A minibinder against a MarR family regulator from Harryflintia acetispora

One arginine stands out at the binding site on this target, a DNA-binding MarR family transcriptional regulator from Harryflintia acetispora. It meets the starting design, a minibinder of 78 residues, through salt bridges, hydrogen bonds and aromatic packing at once. Nothing here is measured: both the structures and the effect of each swap are computed predictions.

Target sequence: MERTNPNFNKLVHRMNRLHVLHRLYINQAAIGNGLYFGQLPILELVDEHDGCTQKELADLLQVTAPAVATSVKRLQRHGLLQKIADEEDLRCNRISITEKGRQQARRVREAFDAVDARMFKGFSEEDCADFCAYFDRAIGNLAVGEYQGRSFFSLLEQSKQEQAHHHRTREESLSD

Starting binder sequence: MTNEENIEKMKEILDLLREIIENDDDDEDEKEIFKLAQEFYSYVFELLEDDDNYEFYELLNEFDELMDKNFFGGIDED

Folding the sequences together gives this model.
């Protein structure tokens, strides 16, 4: 059996730390602008696919309909999304982004872009290309079998469900 | 403030968030949720460099789960 390359541990540690830092800055930027992190892609996809259904939106995100429904309901309550009637089928509800929603999405996207610009300050065009290539290769080595072709949000949703299940089971064991 | 005082502030905010999220029925409750979340993150950034603080990371994970559940719905239903 070949020994694990010690540089892999250094790389993984840096990757994990970078992920946590980026997530913290992105979450703070979204919250500071009145939106939760994962809701921006929903607003942007509805803006791109005006009049889509919740089912079509869930398909585009490659996540379950319940996961999208809660967020859509909240975005509608805040006036960022709205229902529109389907003229061919009056019982079919479609989703449109409001002008308030477009302005909110632009503000949050700008804040996210600022976080990314801070993170990659001083990177050359060649540095960025190399970074992408290395990540693509590592991702390709892992995105096989049941993970092949899965969207970021689908993988993230699965990870959160598994973590919540383990936490709940542990609490039930400790509540003796 | 000390690291211990910052940890206690994070715990207080989490307790407030749990109460509000269980009863979130309108825009005013959601505005308070965002306000408390911003304050929570202010303490997170003050403690970020303390890699040995296990309690800090547990509180951060608990906060993330609570916010995700509130905005993306019930994982428990699945």
């Amino acid at each position: 059996m070949e020994r694990t390359n010690p540089n892999f541990n250094k790389l993984v540690h840096r990757m994990n730390r970078l992920h946590v830092l980026h997530r913290l800055y992105i979450n703070q930027a979204a919250i500071g602008n009145g939106l939760y992190f994962g809701q921006l892609p929903i607003l942007e996809l509805v803006d791109e696919h005006d009049g889509c259904t919740q089912k079509e939106l869930a398909d585009l995100l490659q996540v379950t309909a319940p996961a999208v429904a809660t967020s859509v309901k909240r975005l509608q309550r805040h006036g960022l999304l709205q229902k529109i009637a389907d003229e061919e089928d009056l019982r079919c509800n479609r989703i449109s982004i409001t002008e308030k929603g477009r302005q909110q999405a632009r503000r949050v996207r700008e804040a996210f872009d600022a976080v990314d610009a801070r993170m990659f300050k001083g990177f050359s065009e060649e540095d960025c290309a190399d970074f992408c290539a290395y990540f693509d290769r590592a991702i390709g080595n892992l995105a096989v079998g049941e993970y092949q072709g899965r969207s970021f949000f689908s993988l993230l949703e699965q990870s959160k469900q598994e973590q919540a299940h383990h936490h709940r089971t542990r609490e039930e064991s400790l509540s003796d | 403030m000390t690291n211990e005082e910052n940890i206690e502030k994070m715990k207080e905010i989490l307790d407030l968030l749990r109460e509000i999220i269980e009863n979130d029925d309108d825009d005013e409750d959601e505005k308070e949720i965002f306000k408390l979340a911003q304050e929570f993150y202010s303490y997170v950034f003050e403690l970020l460099e303390d890699d040995d603080n296990y309690e800090f990371y547990e509180l951060l994970n608990e906060f993330d789960e609570l916010m995700d559940k509130n905005f993306f719905g019930g994982i428990d239903e699945d």

The arginine is target R74, paired with binder D24 and E30. The binder's second helix runs across target I31, N27 and L24, and the following loop reaches target L21 and R17. Its third helix brings F71 and F72 against target Y36. Each candidate is made from, and compared with, the best design so far, called the incumbent.

The first candidate, F34→R, is predicted to bind more weakly than the incumbent. In the binder's second helix, F34 rests against target I31, G34 and L35. With arginine there, the complex cannot be modelled reliably, so the new contacts are unknown. A charged group is probably a poor substitute for a ring on this nonpolar patch, and F34 stays.

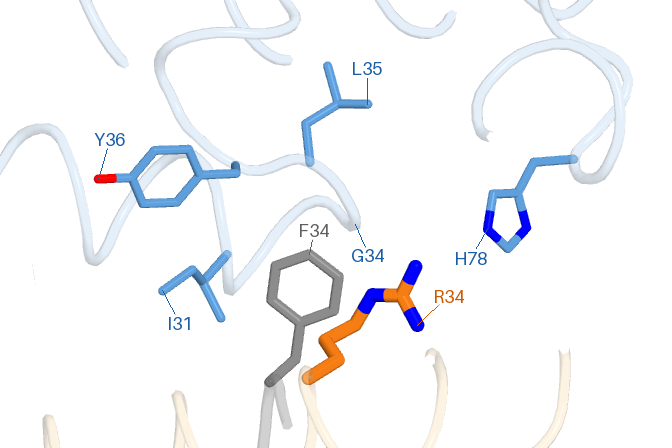
The F34→R swap near target I31, G34, L35, Y36 and H78, with the old side chain gray, the new one orange and target residues blue. Throughout, dashed lines are the polar contacts of just the one model drawn; the discussion ignores those that don't recur across predictions.

Following N70→F, the binder is expected to hold the target more strongly. In the third helix, N70 makes both a backbone and a side-chain hydrogen bond to target R74. Phenylalanine keeps the backbone bond and replaces the other with packing against the arginine, whose flat, charged end and hydrocarbon stem can both suit a ring. Binder Y57 also gains contact with target V20, which may contribute. This candidate becomes the incumbent.

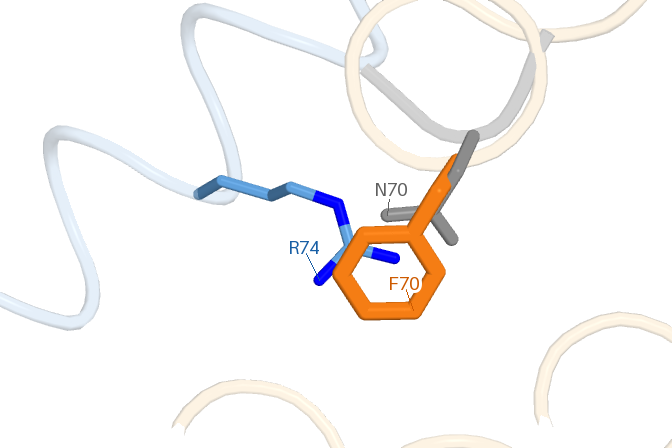
The N70→F swap beside target R74.

In the computation, Y57→R strengthens binding. The tyrosine, in the binder's third helix, lies against target V20, whereas the arginine finds no lasting partner. Binder L48 also loses its contact with target L24. These contacts do not explain the gain, but the swap is carried forward.

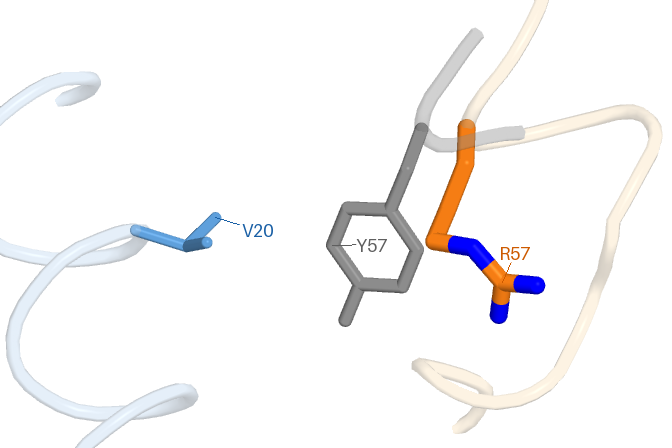
The Y57→R swap beside target V20.

L60→S is expected to weaken the complex. In the third helix, L60 only grazes target L24, and serine makes no persistent contact. The backbone hydrogen bond between binder L48 and target R17 also disappears. Since so little direct contact is lost, the leucine may matter by supporting the binder's own fold, a task less suited to a small polar residue. The incumbent stands.

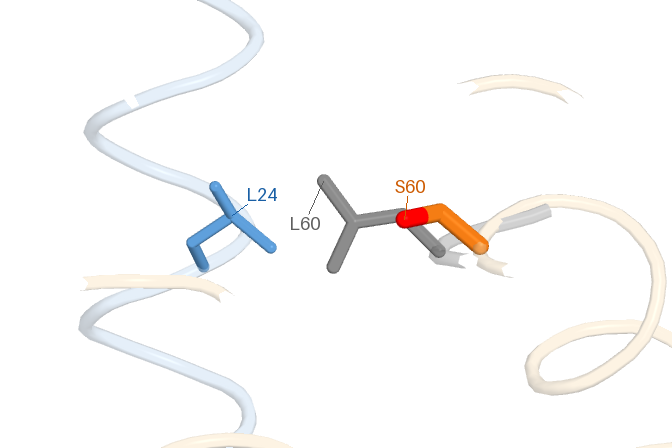
The L60→S swap beside target L24.

E30→K yields a far looser binder in the prediction. From the second helix, E30 forms a salt bridge with target R74 and both touches and hydrogen-bonds to target H78. The lysine candidate has no dependable bound structure. Reversing the charge presumably removes the salt bridge and sets a positive group against the arginine. E30 is retained.

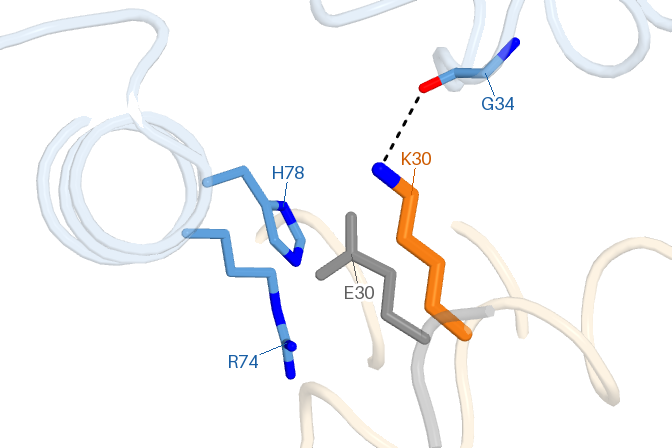
The E30→K swap near target G34, R74 and H78.

Set against the incumbent, F34→W + A37→R is predicted to bind far more weakly. Both original residues, in the second helix, lean on target I31, with F34 also covering target G34 and L35. The candidate cannot be placed on the target with confidence. A larger ring and a long charged chain may crowd this patch, but their effects cannot be separated. Neither swap is kept.

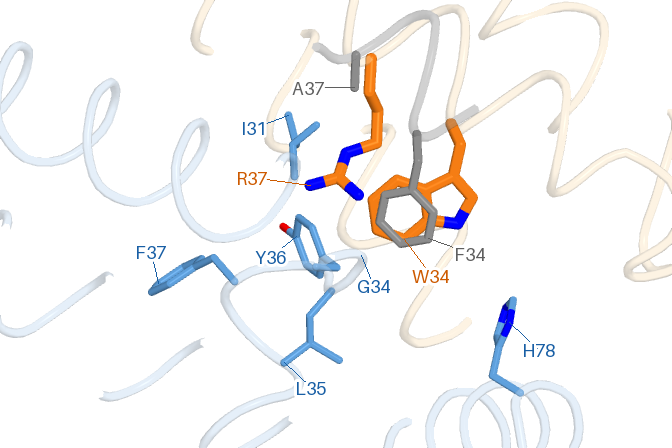
The F34→W + A37→R swaps near target I31, G34, L35, Y36, F37 and H78.

After E77→I, the binder is expected to bind about as strongly as before. This position lies in the binder's tail, where neither glutamate nor isoleucine holds a contact with the target. A nonpolar side chain seems to offer little without a surface to settle on, and the incumbent is unchanged.

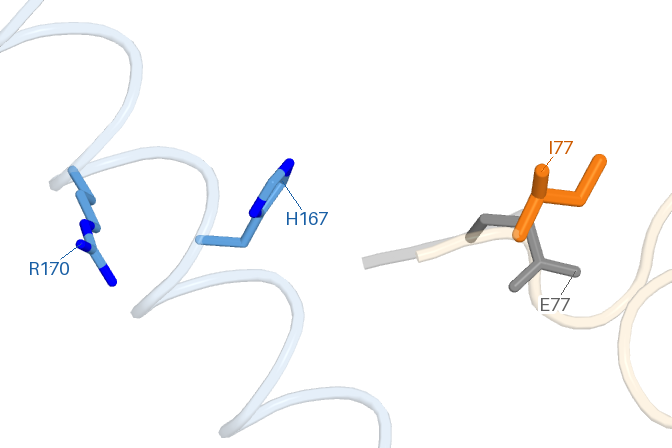
The E77→I swap with target H167 and R170.

The prediction for I75→Y is that binding stays about the same. Also in the tail, I75 has no stable partner in the incumbent, and tyrosine merely brushes target A164. Elsewhere, binder Y41 loses contact with target L24, and binder L48 its backbone hydrogen bond to target R17. These shifts have no evident net effect, and the swap is not adopted.

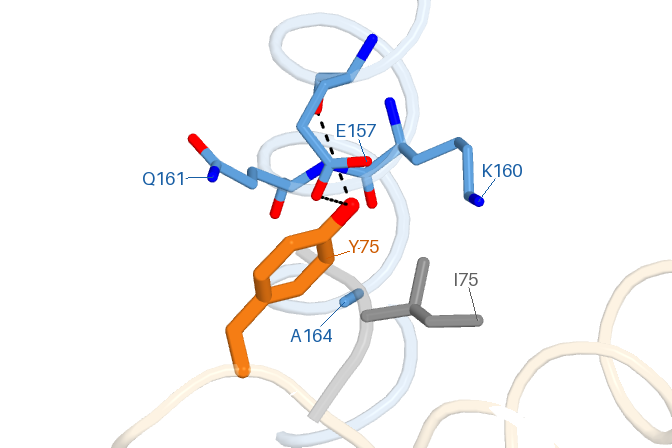
The I75→Y swap near target E157, K160, Q161 and A164, with the old binder overlaid on the new pose.

Y41→F is expected to give a weaker complex. In the second helix, Y41 lies against target L24, N27 and Q28 and hydrogen-bonds to N27. Phenylalanine still meets L24 and N27 and trades Q28 for I31, but has no hydroxyl to make the bond. A plausible reading is that an aromatic ring here benefits from that polar anchor. The candidate is set aside.

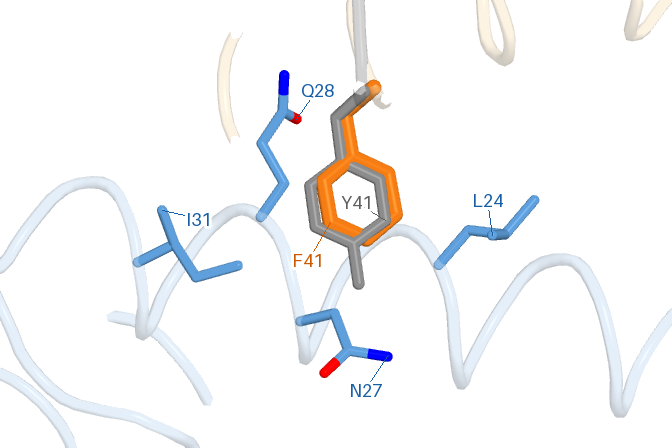
The Y41→F swap among target L24, N27, Q28 and I31.

V44→A + L48→I yields a tighter predicted binder. In the second helix, valine packs against target L24, which alanine hardly reaches. In the following loop, isoleucine keeps leucine's contact with target L21, gives up the backbone hydrogen bond to target R17 and adds contact with target Y25. Binder D51 and R57 also settle against target R17 and V20, respectively. The pair may let this region seat better, though neither swap can be credited alone. Both enter the incumbent.

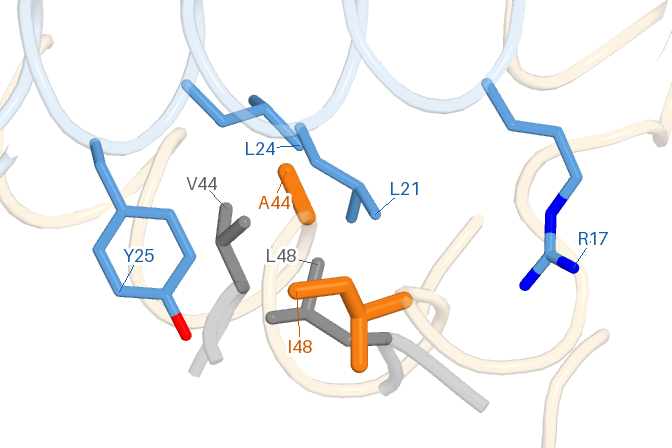
The V44→A + L48→I swaps near target R17, L21, L24 and Y25.

Compared with this incumbent, Y41→L is predicted to bind more tightly. Leucine keeps the tyrosine's packing with target N27 and Q28, exchanges L24 for I31 and forgoes the hydrogen bond to N27. Target L24 now meets binder I48 and loses binder L60. The hydrogen bond is evidently dispensable. Phenylalanine also reaches I31 yet fares worse, so leucine's smaller, branched shape may be what fits, although the two swaps are made in different incumbents. L41 is carried forward.

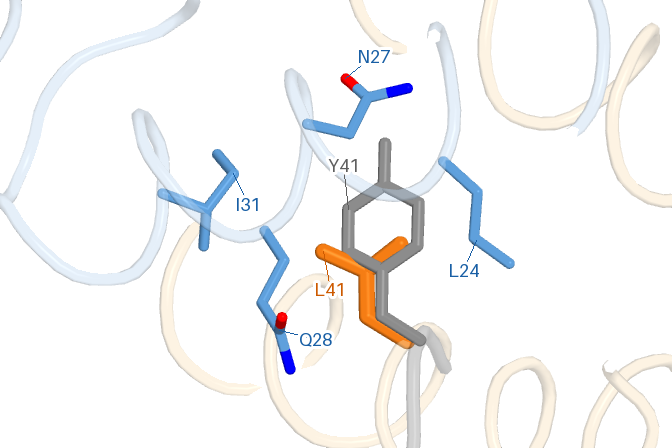
The Y41→L swap among target L24, N27, Q28 and I31.

Following F45→I + F72→M, the modelled binder holds the target more weakly. In the second helix, isoleucine touches the same target residues as F45, namely L24, Y25 and Q28. In the third, methionine retains the contacts of F72 with target Y36, G38, I42 and S71 but misses Q39 and A67. Binder A44 gains target L24, while binder Q38, I48 and D51 lose target I31, Y25 and L21, respectively. Broad rings may fill these sites better, but the loss cannot be assigned to either swap. Both phenylalanines stay.

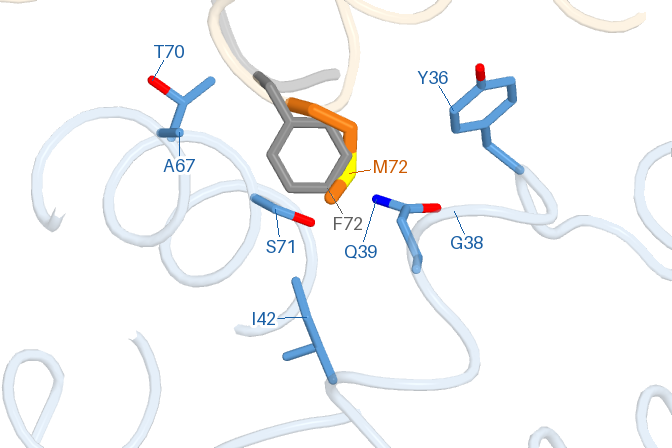
The F72→M swap near target Y36, G38, Q39, I42, A67, T70 and S71, with the old binder overlaid on the new pose.

In the computation, E49→D leaves binding essentially unchanged. This loop glutamate pairs with target R17 in the starting design but has no regular partner in the incumbent, and the shorter aspartate finds none either. Binder D51 loses contact with target L21 at no apparent cost. The incumbent keeps E49.

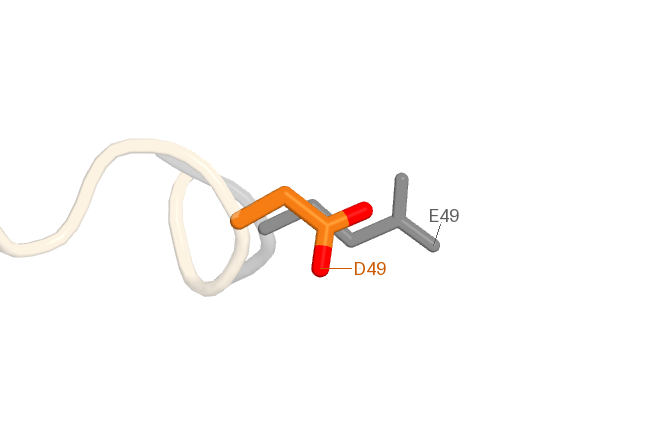
The E49→D swap, with no target residue close enough to be drawn.

F34→A is expected to weaken the complex. Where the ring spans target I31, G34 and L35, alanine only skims I31, and binder L41 loses its own contact with that residue. Alanine adds neither charge nor bulk, which suggests that the ring's coverage of this patch is valuable in itself. F34 remains.

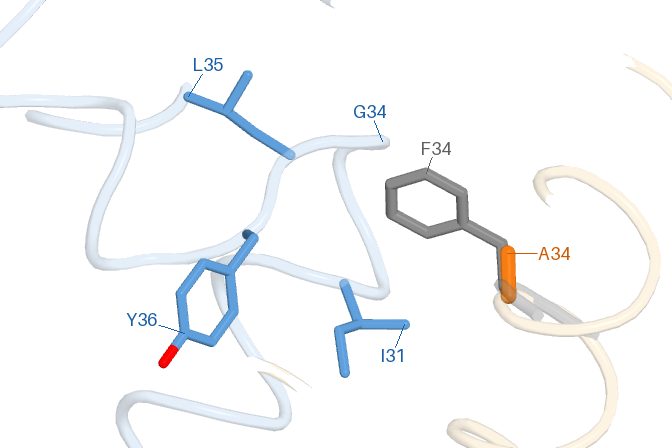
The F34→A swap near target I31, G34, L35 and Y36.

Q38→K yields a binder predicted to be roughly equivalent to the incumbent. Glutamine and lysine both rest against target I31 from the second helix. The contact probably uses the hydrocarbon stem common to both, leaving the tip free to vary. The swap is not taken up.

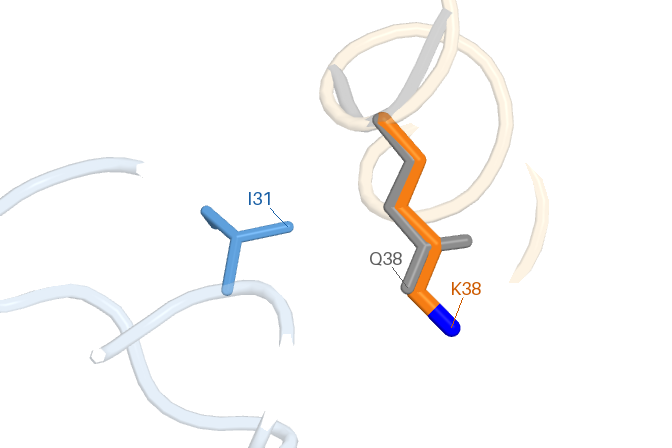
The Q38→K swap beside target I31, with the old binder overlaid on the new pose.

The N53→D candidate and the incumbent are predicted to bind about equally. Neither residue at this binder loop position keeps in contact with the target, so the added negative charge appears to have no partner. N53 stays.

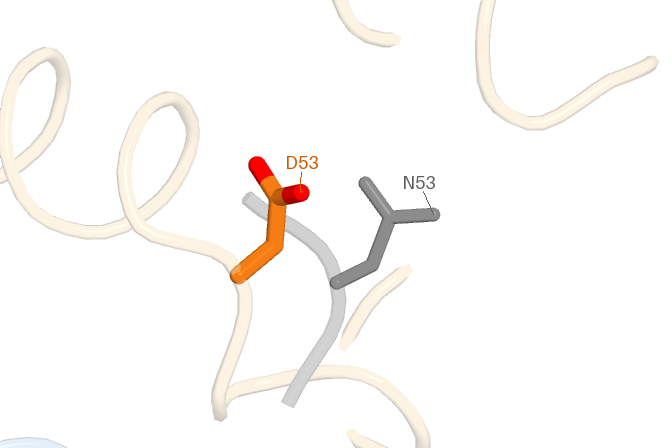
The N53→D swap, with no target residue near enough to be shown.

The best design overall carries Y41→L + V44→A + L48→I + Y57→R + N70→F. It is predicted to bind far more strongly than the starting design, and its interface is modelled with confidence.

Final binder sequence: MTNEENIEKMKEILDLLREIIENDDDDEDEKEIFKLAQEFLSYAFELIEDDDNYEFRELLNEFDELMDKFFFGGIDED

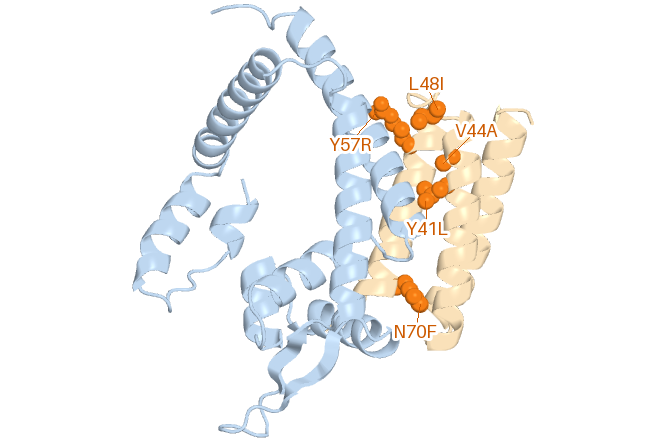
The whole final complex, with the target pale blue, the binder pale orange and side chains that differ from the start as orange spheres.

Around target R74, the predictions favor negative charge together with aromatic packing. Binder E30 links R74 and H78, binder D25 and D27 add salt bridges to R74 in the final model, and phenylalanine is preferred to asparagine at binder position 70. Nearby, binder F71 and F72 cover the surface around target Y36 and Q39, though neither is tested alone.

Along the target's stretch from L21 to L35, the predictions favor nonpolar side chains of fitting size: phenylalanine at binder position 34, leucine at 41, and alanine at 44 together with isoleucine at 48. They also prefer arginine to tyrosine at 57 and leucine to serine at 60, for reasons the contacts leave open. The swaps tried at binder positions 38, 49, 53, 75 and 77 make little predicted difference. What the predictions disfavor in the binder is a positive charge at 30, arginine or alanine at 34, added bulk at 34 and 37 together, phenylalanine at 41, and the joint loss of the rings at 45 and 72.